# Nanobody substitutions against a Thermomonosporaceae RICIN domain-containing protein

Target, a RICIN domain-containing protein from Thermomonosporaceae (possibly a single domain of it): MPDHTNAIPTGKVLIVHKVINAYLMPDGISDAETSDNDELQTYWVDPWPNNASVYWVFEPARDRPGAYYIRSQPNQRYLGIRGDVAKADAVVTLRMNENNAGLWEPVPIPGLPDNPNHPVVRALRLRGTNFAMATGGNLPNRDAEIHLDRAWDGEFNFYHAFLLIPEASVVTRP

Starting nanobody, numbered sequentially rather than by an antibody scheme: DVQLQESGGGLVQAGGSLRLSCAASGSILRFAEVGWWRQAPGKEREFVARIIANVIITLADSVKGRFTISIDSAENTLALQMNRLKPEDTAVYYCFAEGLNGYWGQGTQVTVSS

In silico complex, binder last:
Amino acid sequence: MPDHTNAIPTGKVLIVHKVINAYLMPDGISDAETSDNDELQTYWVDPWPNNASVYWVFEPARDRPGAYYIRSQPNQRYLGIRGDVAKADAVVTLRMNENNAGLWEPVPIPGLPDNPNHPVVRALRLRGTNFAMATGGNLPNRDAEIHLDRAWDGEFNFYHAFLLIPEASVVTRP
Amino acid sequence: DVQLQESGGGLVQAGGSLRLSCAASGSILRFAEVGWWRQAPGKEREFVARIIANVIITLADSVKGRFTISIDSAENTLALQMNRLKPEDTAVYYCFAEGLNGYWGQGTQVTVSS
């Protein structure tokens, strides 16, 4: 369905898990030096205003329509998979190089249709697989790493549901 | 499992103000969407105001400029400040919160008399 109201925001976005109301946050913000570790962590953090460290950019992949690199804004690293093996509970990590980055496809979730008065909600599927970023269980540990989970009965669901919130839509303060 | 309880409703003259509060049994900040809906007699429940991910505020056109929605994290409540009330605002007001599931409060009556 070609509809530009389904377009992924161009620019800085917050990536927020809809079920647990937690922001995806890249590791490495507190360190002054660039690490050459190719598998930095990501975290769930509580929503908190004025935290510029939690922004991401969806960078279109040149030769792969509908797929994006997802880049951390504090350190310009790419969301990818620890060990480069897509499987249940595979850990989503930050990778230094595009060659090791995941290619992510934002796909609609059945039962969560687009609404012009609401940020888009998407599963972030790893291209070529039936796995997407997910929260684990009903009450995920906010200090735990983000991981992949399989589509359930061929469809993504609430556990894979991410709000993609443009920076321009954020009401700064209080 | 999650319980929401509204308070602050009542009878008020047109042009007056009321402040509604909604208390949650868990942390209100854990819900990606919280808000207020209302239902007048004989009508369907309609959207009033919402907060998404603690950072996006949306209000129905009919209440923009008159109503303000906020979270009071210290008191763990969702609030709706209603100013310049009109008889058309008369309704039962419901608190709504959504995480894994959507939860509704029992409602509080607001009556605006001329």

All structures and binding effects described here were predicted by computation rather than measured in the laboratory.

## 1. Positions 31, 32 and 56

Judged against the starting nanobody, the substitutions F to M at position 31, A to V at 32 and I to L at 56 conferred improved predicted binding. In CDR1, M31 kept the backbone hydrogen bond to target N21, while the larger V32 added target L163 to its contacts with K18 and N21, plausibly improving hydrophobic packing. In CDR2, L56 retained target P119 and S169 but lost I165. Binder R30 gained packing on target W44, and binder N54 lost it on P47. This variant became the reference, the best design so far.

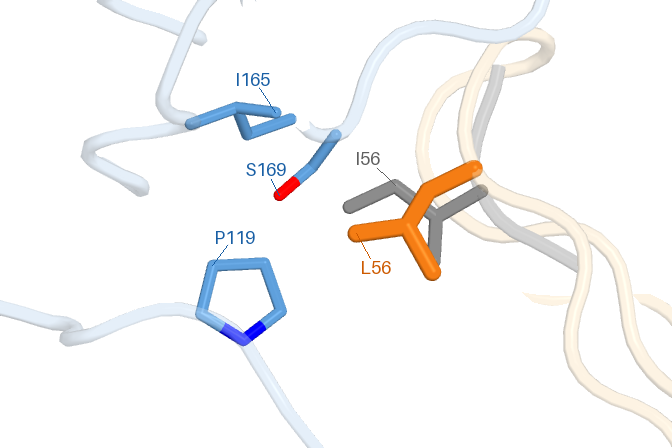
I to L at position 56, with the old side chain in gray, the new one in orange and target P119, I165 and S169 in blue. Here and below, any dashes link polar atoms that lie close in one sampled model; a bond that most other predictions lack is treated as absent in the text.

## 2. Positions 29 and 32

With L to S at position 29 and V to L at 32 in place, predicted binding fell. S29 preserved the backbone hydrogen bond to target N21, but L32 no longer packed against that residue, and binder N54 lost its hydrogen bond to it. Binder R30 and V32's CDR2 partner in the interface, I52, also left target W44 and P119, respectively. These losses may have outweighed a new backbone hydrogen bond from binder A53 to target Y23. The reference was retained.

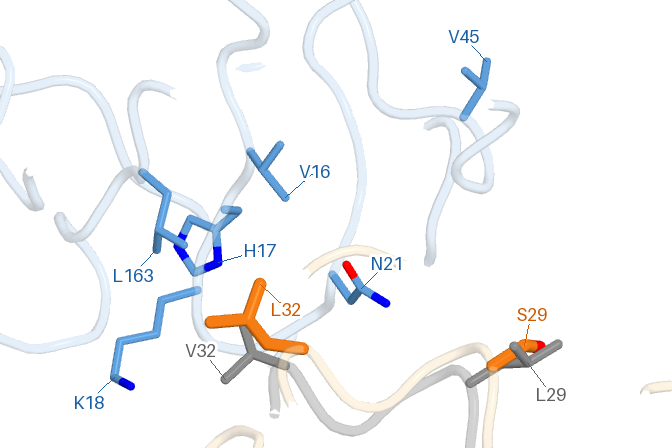
L to S at position 29 and V to L at 32, with target V16, K18, N21 and L163.

## 3. Positions 31 and 32

M to I at position 31 with V to L at 32 appeared to impair binding in the model. Both residues kept their predecessors' contacts, but the salt bridge between binder E98 in CDR3 and target K18 disappeared. Because position 32 also touched K18, leucine may have disturbed that lysine. Neither substitution was kept.

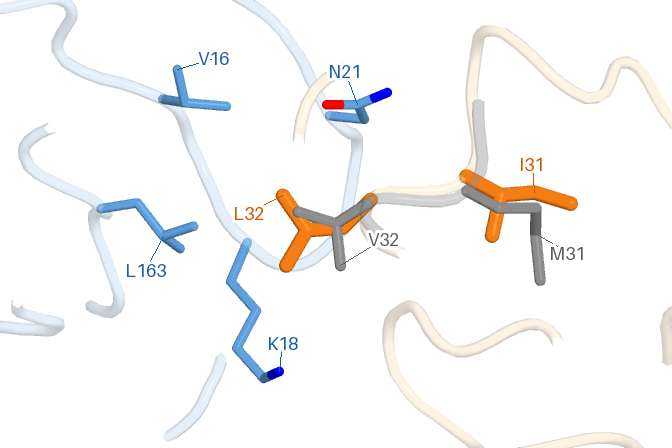
M to I at position 31 and V to L at 32, with target V16, K18, N21 and L163.

## 4. Positions 29 and 53

Relative to the reference, L to M at position 29 with A to P at 53 conferred greatly diminished predicted binding. Binder L29 had hydrogen-bonded through its backbone to target N21, and A53 had packed on target V16. The variant could not be placed reliably on the target and was discarded. Proline, which restricts the backbone and lacks an amide hydrogen, may have distorted CDR2, although its effect was not isolated.

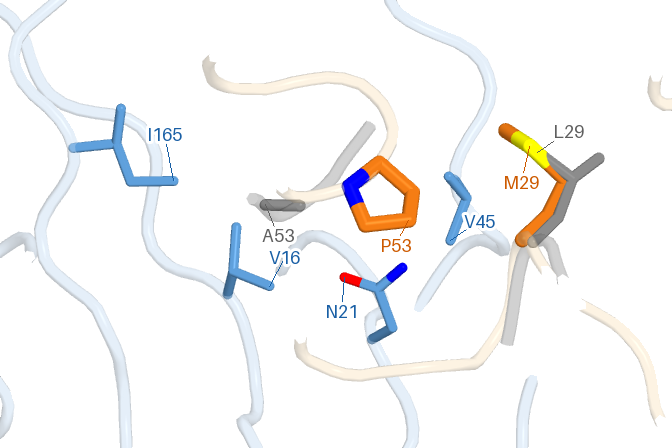
L to M at position 29 and A to P at 53, laid onto the reference pose, with target V16, N21, V45 and I165.

## 5. Positions 50 and 54

With R to T at position 50 and N to F at 54, both in CDR2, computed binding fell. R50 had only grazed target N117 and H118, and T50 made no consistent contact. F54 packed on target P47 but could not reproduce the asparagine's hydrogen bonds to target N21 and the V45 backbone, possibly an unfavorable exchange. The reference stood.

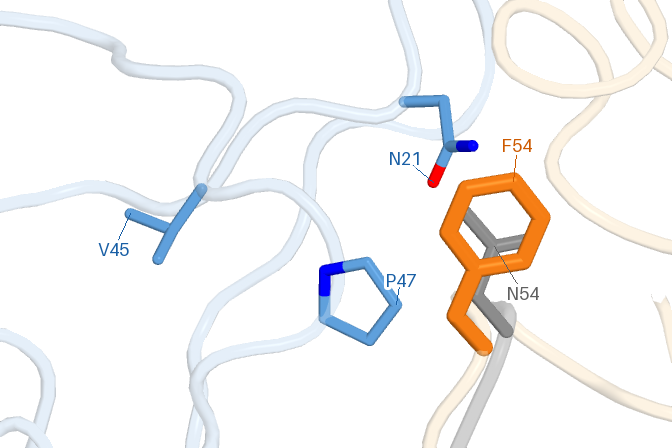
N to F at position 54, with target N21, V45 and P47.

## 6. Positions 32 and 56

V to F at position 32 with L to V at 56 appeared to have essentially no effect on predicted binding. F32 still packed on target K18 and N21 but exchanged L163 for H118. V56 kept target S169 and exchanged P119 for I165. These trades may have been neutral, or may have offset each other. The reference was unchanged.

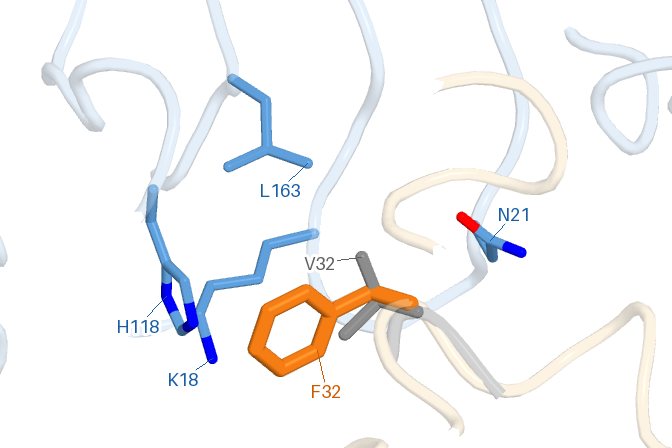
V to F at position 32, with target K18, N21, H118 and L163.

## 7. Positions 50 and 98

Compared with the reference, R to N at position 50 with E to D at 98 conferred improved computed binding. Where arginine had made only marginal contact, the compact amide of N50 hydrogen-bonded to the backbone of target N117, and binder framework residue F47 now packed on that residue. D98 preserved the salt bridge to target K18, and binder G99 added a backbone hydrogen bond to it, perhaps because the shorter acid drew CDR3 closer. Binder N54 lost its bond to target N21 but regained P47. Both substitutions entered the new reference.

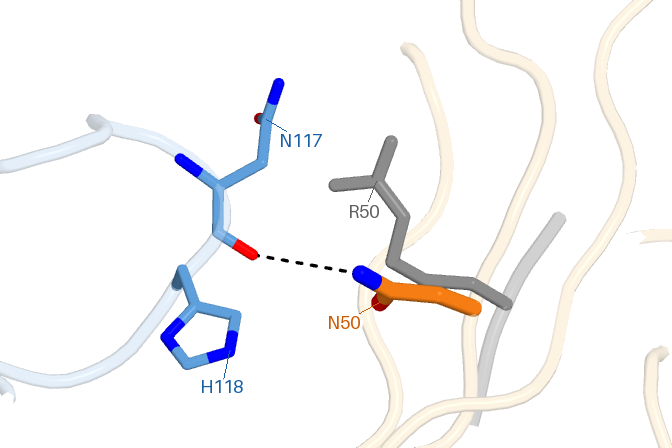
R to N at position 50, with target N117 and H118.

## 8. Positions 33 and 99

With E to S at position 33 and G to D at 99 in place, predicted binding fell sharply. S33 lost the glutamate's slight contact with target H118, while D99 kept the backbone hydrogen bond to target K18. The contacts did not account for so large a drop, though CDR3 may have needed glycine's conformational freedom. The variant was dropped.

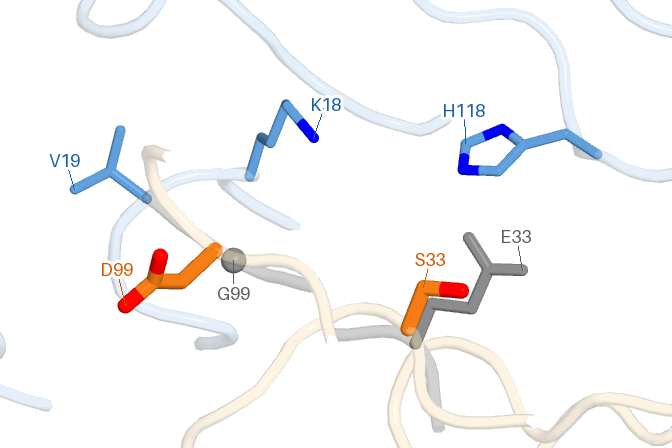
E to S at position 33 and G to D at 99, with target K18, V19 and H118.

## 9. Positions 58 and 100

T to S at position 58 with L to F at 100 appeared to impair modelled binding. S58 lost the threonine's faint contact with target N117. In CDR3, F100 packed on target V19 and F158, as leucine had, and also reached Y159, while binder L56 gained target I165. The added packing left the decline unexplained, and the reference was retained.

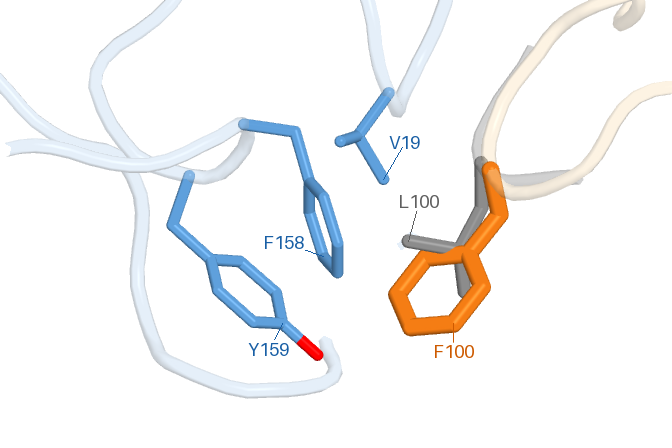
L to F at position 100, with target V19, F158 and Y159.

## 10. Positions 55 and 100

Against the reference, V to A at position 55 with L to I at 100 conferred diminished predicted binding. In CDR2, A55 kept both the contact with target P49 and the main-chain hydrogen bond with V171, but no longer packed on V170. I100 still contacted target V19 and F158. Lost hydrophobic contact at position 55 was a plausible cause. Neither substitution was carried forward.

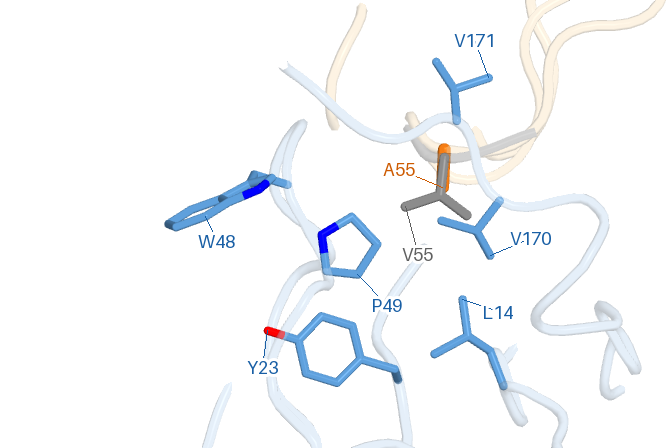
V to A at position 55, with target P49, V170 and V171.

## 11. Positions 51 and 54

With I to V at position 51 and N to D at 54, computed binding fell. Neither residue at position 51 contacted the target consistently, and D54 packed on target P47 just as asparagine had. The contacts offered no explanation, although the added negative charge may have been poorly accommodated. The reference stood.

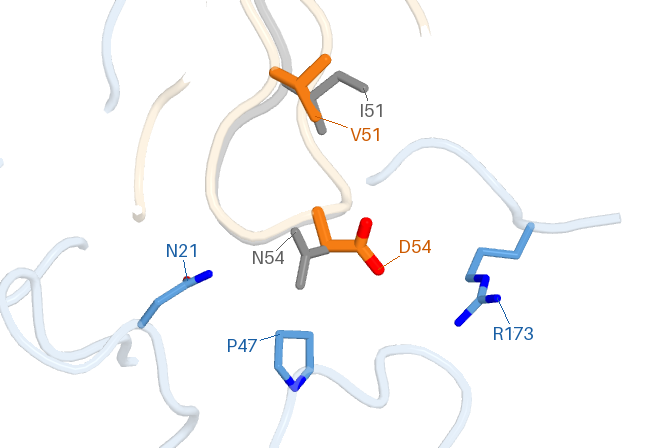
I to V at position 51 and N to D at 54, with target N21, P47 and R173.

## 12. Positions 30 and 54

R to G at position 30 with N to G at 54 appeared to weaken predicted binding. R30 had brushed target V19, I20 and N21, and G30 lost I20. G54 gave up the packing on target P47, although binder L56 gained target I165. The glycines may have both reduced contact and loosened the loops, and were not kept.

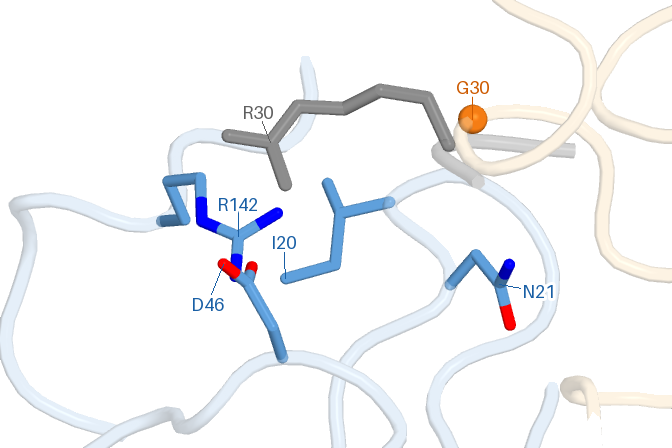
R to G at position 30, with target I20, N21, D46 and R142.

## 13. Positions 32 and 102

Judged against the reference, V to L at position 32 with G to K at 102 conferred diminished modelled binding. L32 kept target K18 and L163 but lost N21, and binder N54 left target P47. Position 102 in CDR3 had no stable target contact before or after. Leucine at 32 had again accompanied a decline, suggesting a poor fit of shape rather than of size, since phenylalanine had been tolerated in variant 6. The reference was retained.

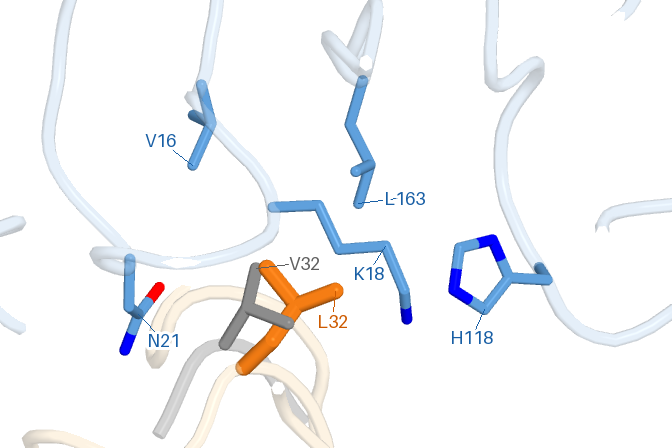
V to L at position 32, with target K18, N21 and L163.

## 14. Positions 56 and 100

With L to F at position 56 and L to Y at 100 in place, predicted binding fell. F56 added target H118 and I165 to the contacts with P119 and S169. Y100 still packed on target V19 and F158, but neighboring binder G99 lost its backbone hydrogen bond to target K18. The rings may have shifted the loops at a cost that extra packing did not repay. The variant was set aside.

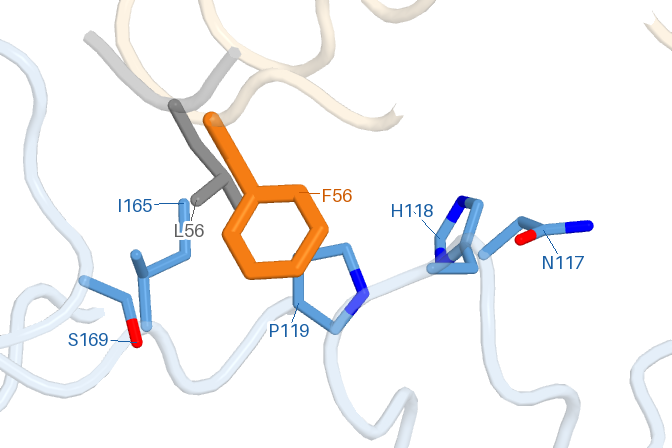
L to F at position 56, with target H118, P119, I165 and S169.

## 15. Positions 52 and 56

I to V at position 52 with L to M at 56 appeared to improve computed binding. In CDR2, the smaller V52 kept target P119 but released H118, against which binder E33 now packed. M56 added target I165 to the contacts with P119 and S169. Flexible, unbranched methionine may have spanned this largely nonpolar patch without strain, though the two effects were not separated. This variant became the reference.

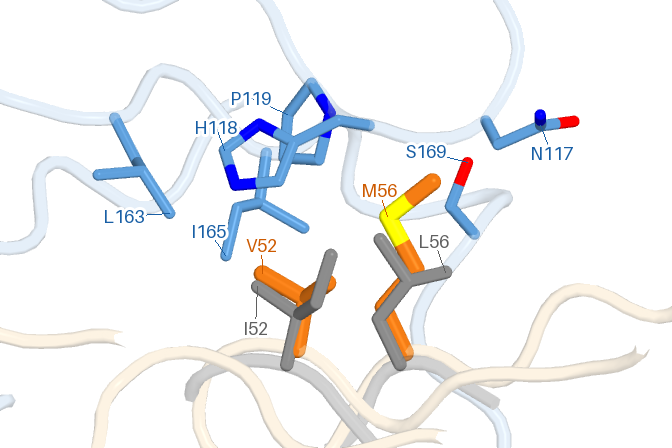
I to V at position 52 and L to M at 56, with target H118, P119, I165 and S169.

## 16. Positions 30 and 54

Relative to the new reference, R to P at position 30 with N to D at 54 conferred diminished predicted binding. P30 lost the arginine's packing on target W44 and only grazed I20, N21 and R142. D54 packed on target P47 and formed a salt bridge with R173, but lost the hydrogen bond to the V45 backbone. Binder M31 and G99 also lost their backbone bonds to target N21 and K18, respectively. The new charge pair apparently did not compensate, and the reference stood.

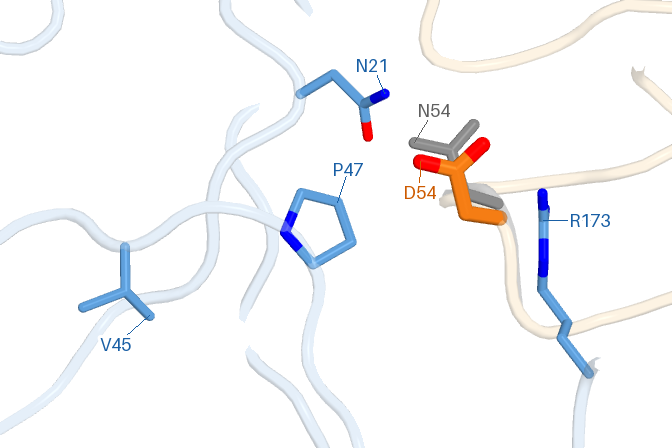
N to D at position 54, with target N21, V45, P47 and R173.

## 17. Positions 32 and 55

With V to Q at position 32 and V to Y at 55, modelled binding fell steeply. Q32 kept target L163 but replaced packing on K18 and N21 with hydrogen bonds to K18 and H118. Y55 retained target V170 and V171, added packing on Y23 and P47, and hydrogen-bonded to the D46 backbone. The backbone bond to target N21 passed from binder L29 to R30, while binder E33 and A53 left target H118 and V16. Burying polar groups or accommodating the ring may have displaced the loops. Neither substitution was kept.

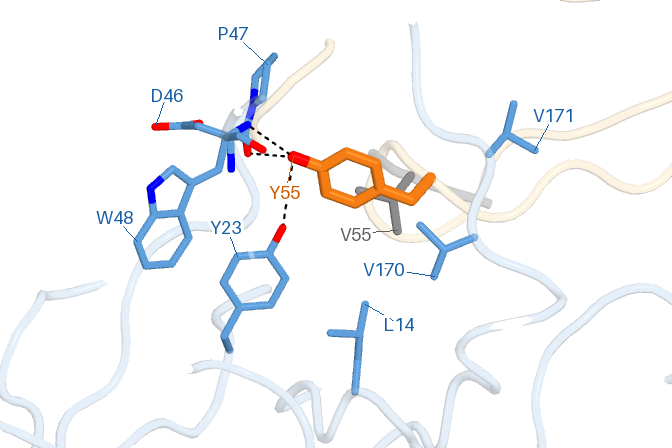
V to Y at position 55, with target Y23, D46, P47, V170 and V171.

## 18. Positions 30, 55 and 100

R to E at position 30, V to L at 55 and L to P at 100 together appeared to impair predicted binding severely. E30 kept target W44 and added P140, and L55 added target V45 and P47 while retaining V170 and V171. P100, however, scarcely reached target V19 and F158, and binder E33 left target H118. The loss of leucine's hydrophobic packing in CDR3 was a plausible contributor. The reference was retained.

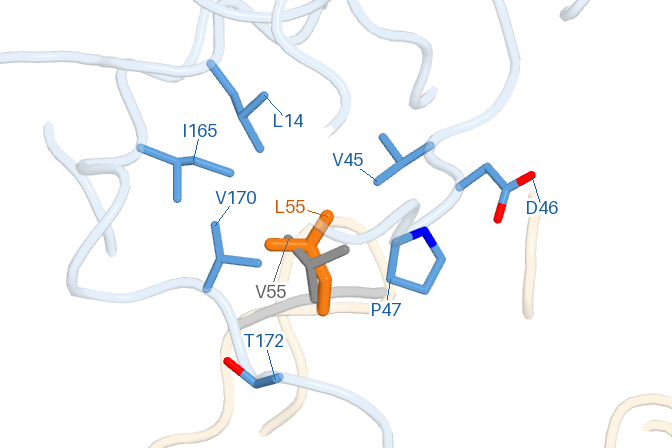
V to L at position 55, with target V45, P47 and V170.

## Final design and target preferences

Variant 15 was the best overall, with a confidently modelled interface and much stronger predicted binding than the starting nanobody. It carried the substituted residues M31, V32, N50, V52, M56 and D98.

Final nanobody: DVQLQESGGGLVQAGGSLRLSCAASGSILRMVEVGWWRQAPGKEREFVANIVANVMITLADSVKGRFTISIDSAENTLALQMNRLKPEDTAVYYCFADGLNGYWGQGTQVTVSS

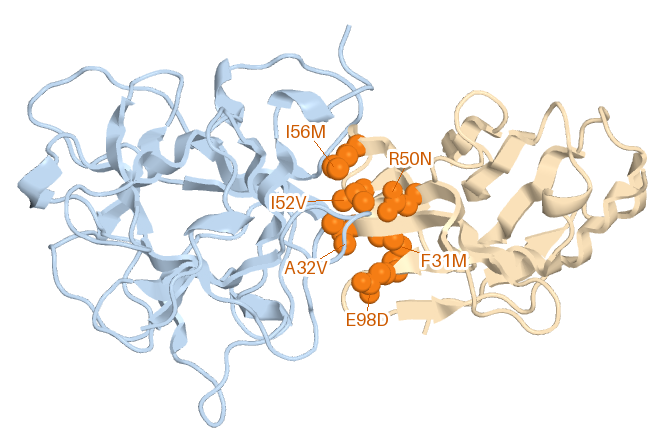
The final complex, with the target in pale blue, the binder in pale orange and side chains that differ from the start as orange spheres.

Because substitutions were always combined, preferences at single positions remained inferences. Around target K18 and N21, the predictions favored backbone hydrogen bonds from binder positions 29, 31 and 99, a short acid at 98 paired with K18, and a compact valine at 32 that also reached target L163. Leucine at 100 suited the hydrophobic surface of target V19 and F158, and arginine at 30 packed on target W44.

In CDR2, the predictions favored asparagines at 50 and 54 for bonding to the backbones of target N117 and V45. They also favored modest nonpolar side chains: valine at 52 on target P119, alanine at 53 on V16, valine at 55 on V170 with its main chain bonded to V171, and methionine at 56 across P119, I165 and S169.

The predictions disfavored variants with leucine or glutamine at 32, aspartate at 99, proline at 30, 53 or 100, or any of the replacements tried for binder N54, V55 and L100. Larger side chains often added contacts without improving predicted binding, so the models favored a close fit that preserved the backbone hydrogen bonds over added bulk.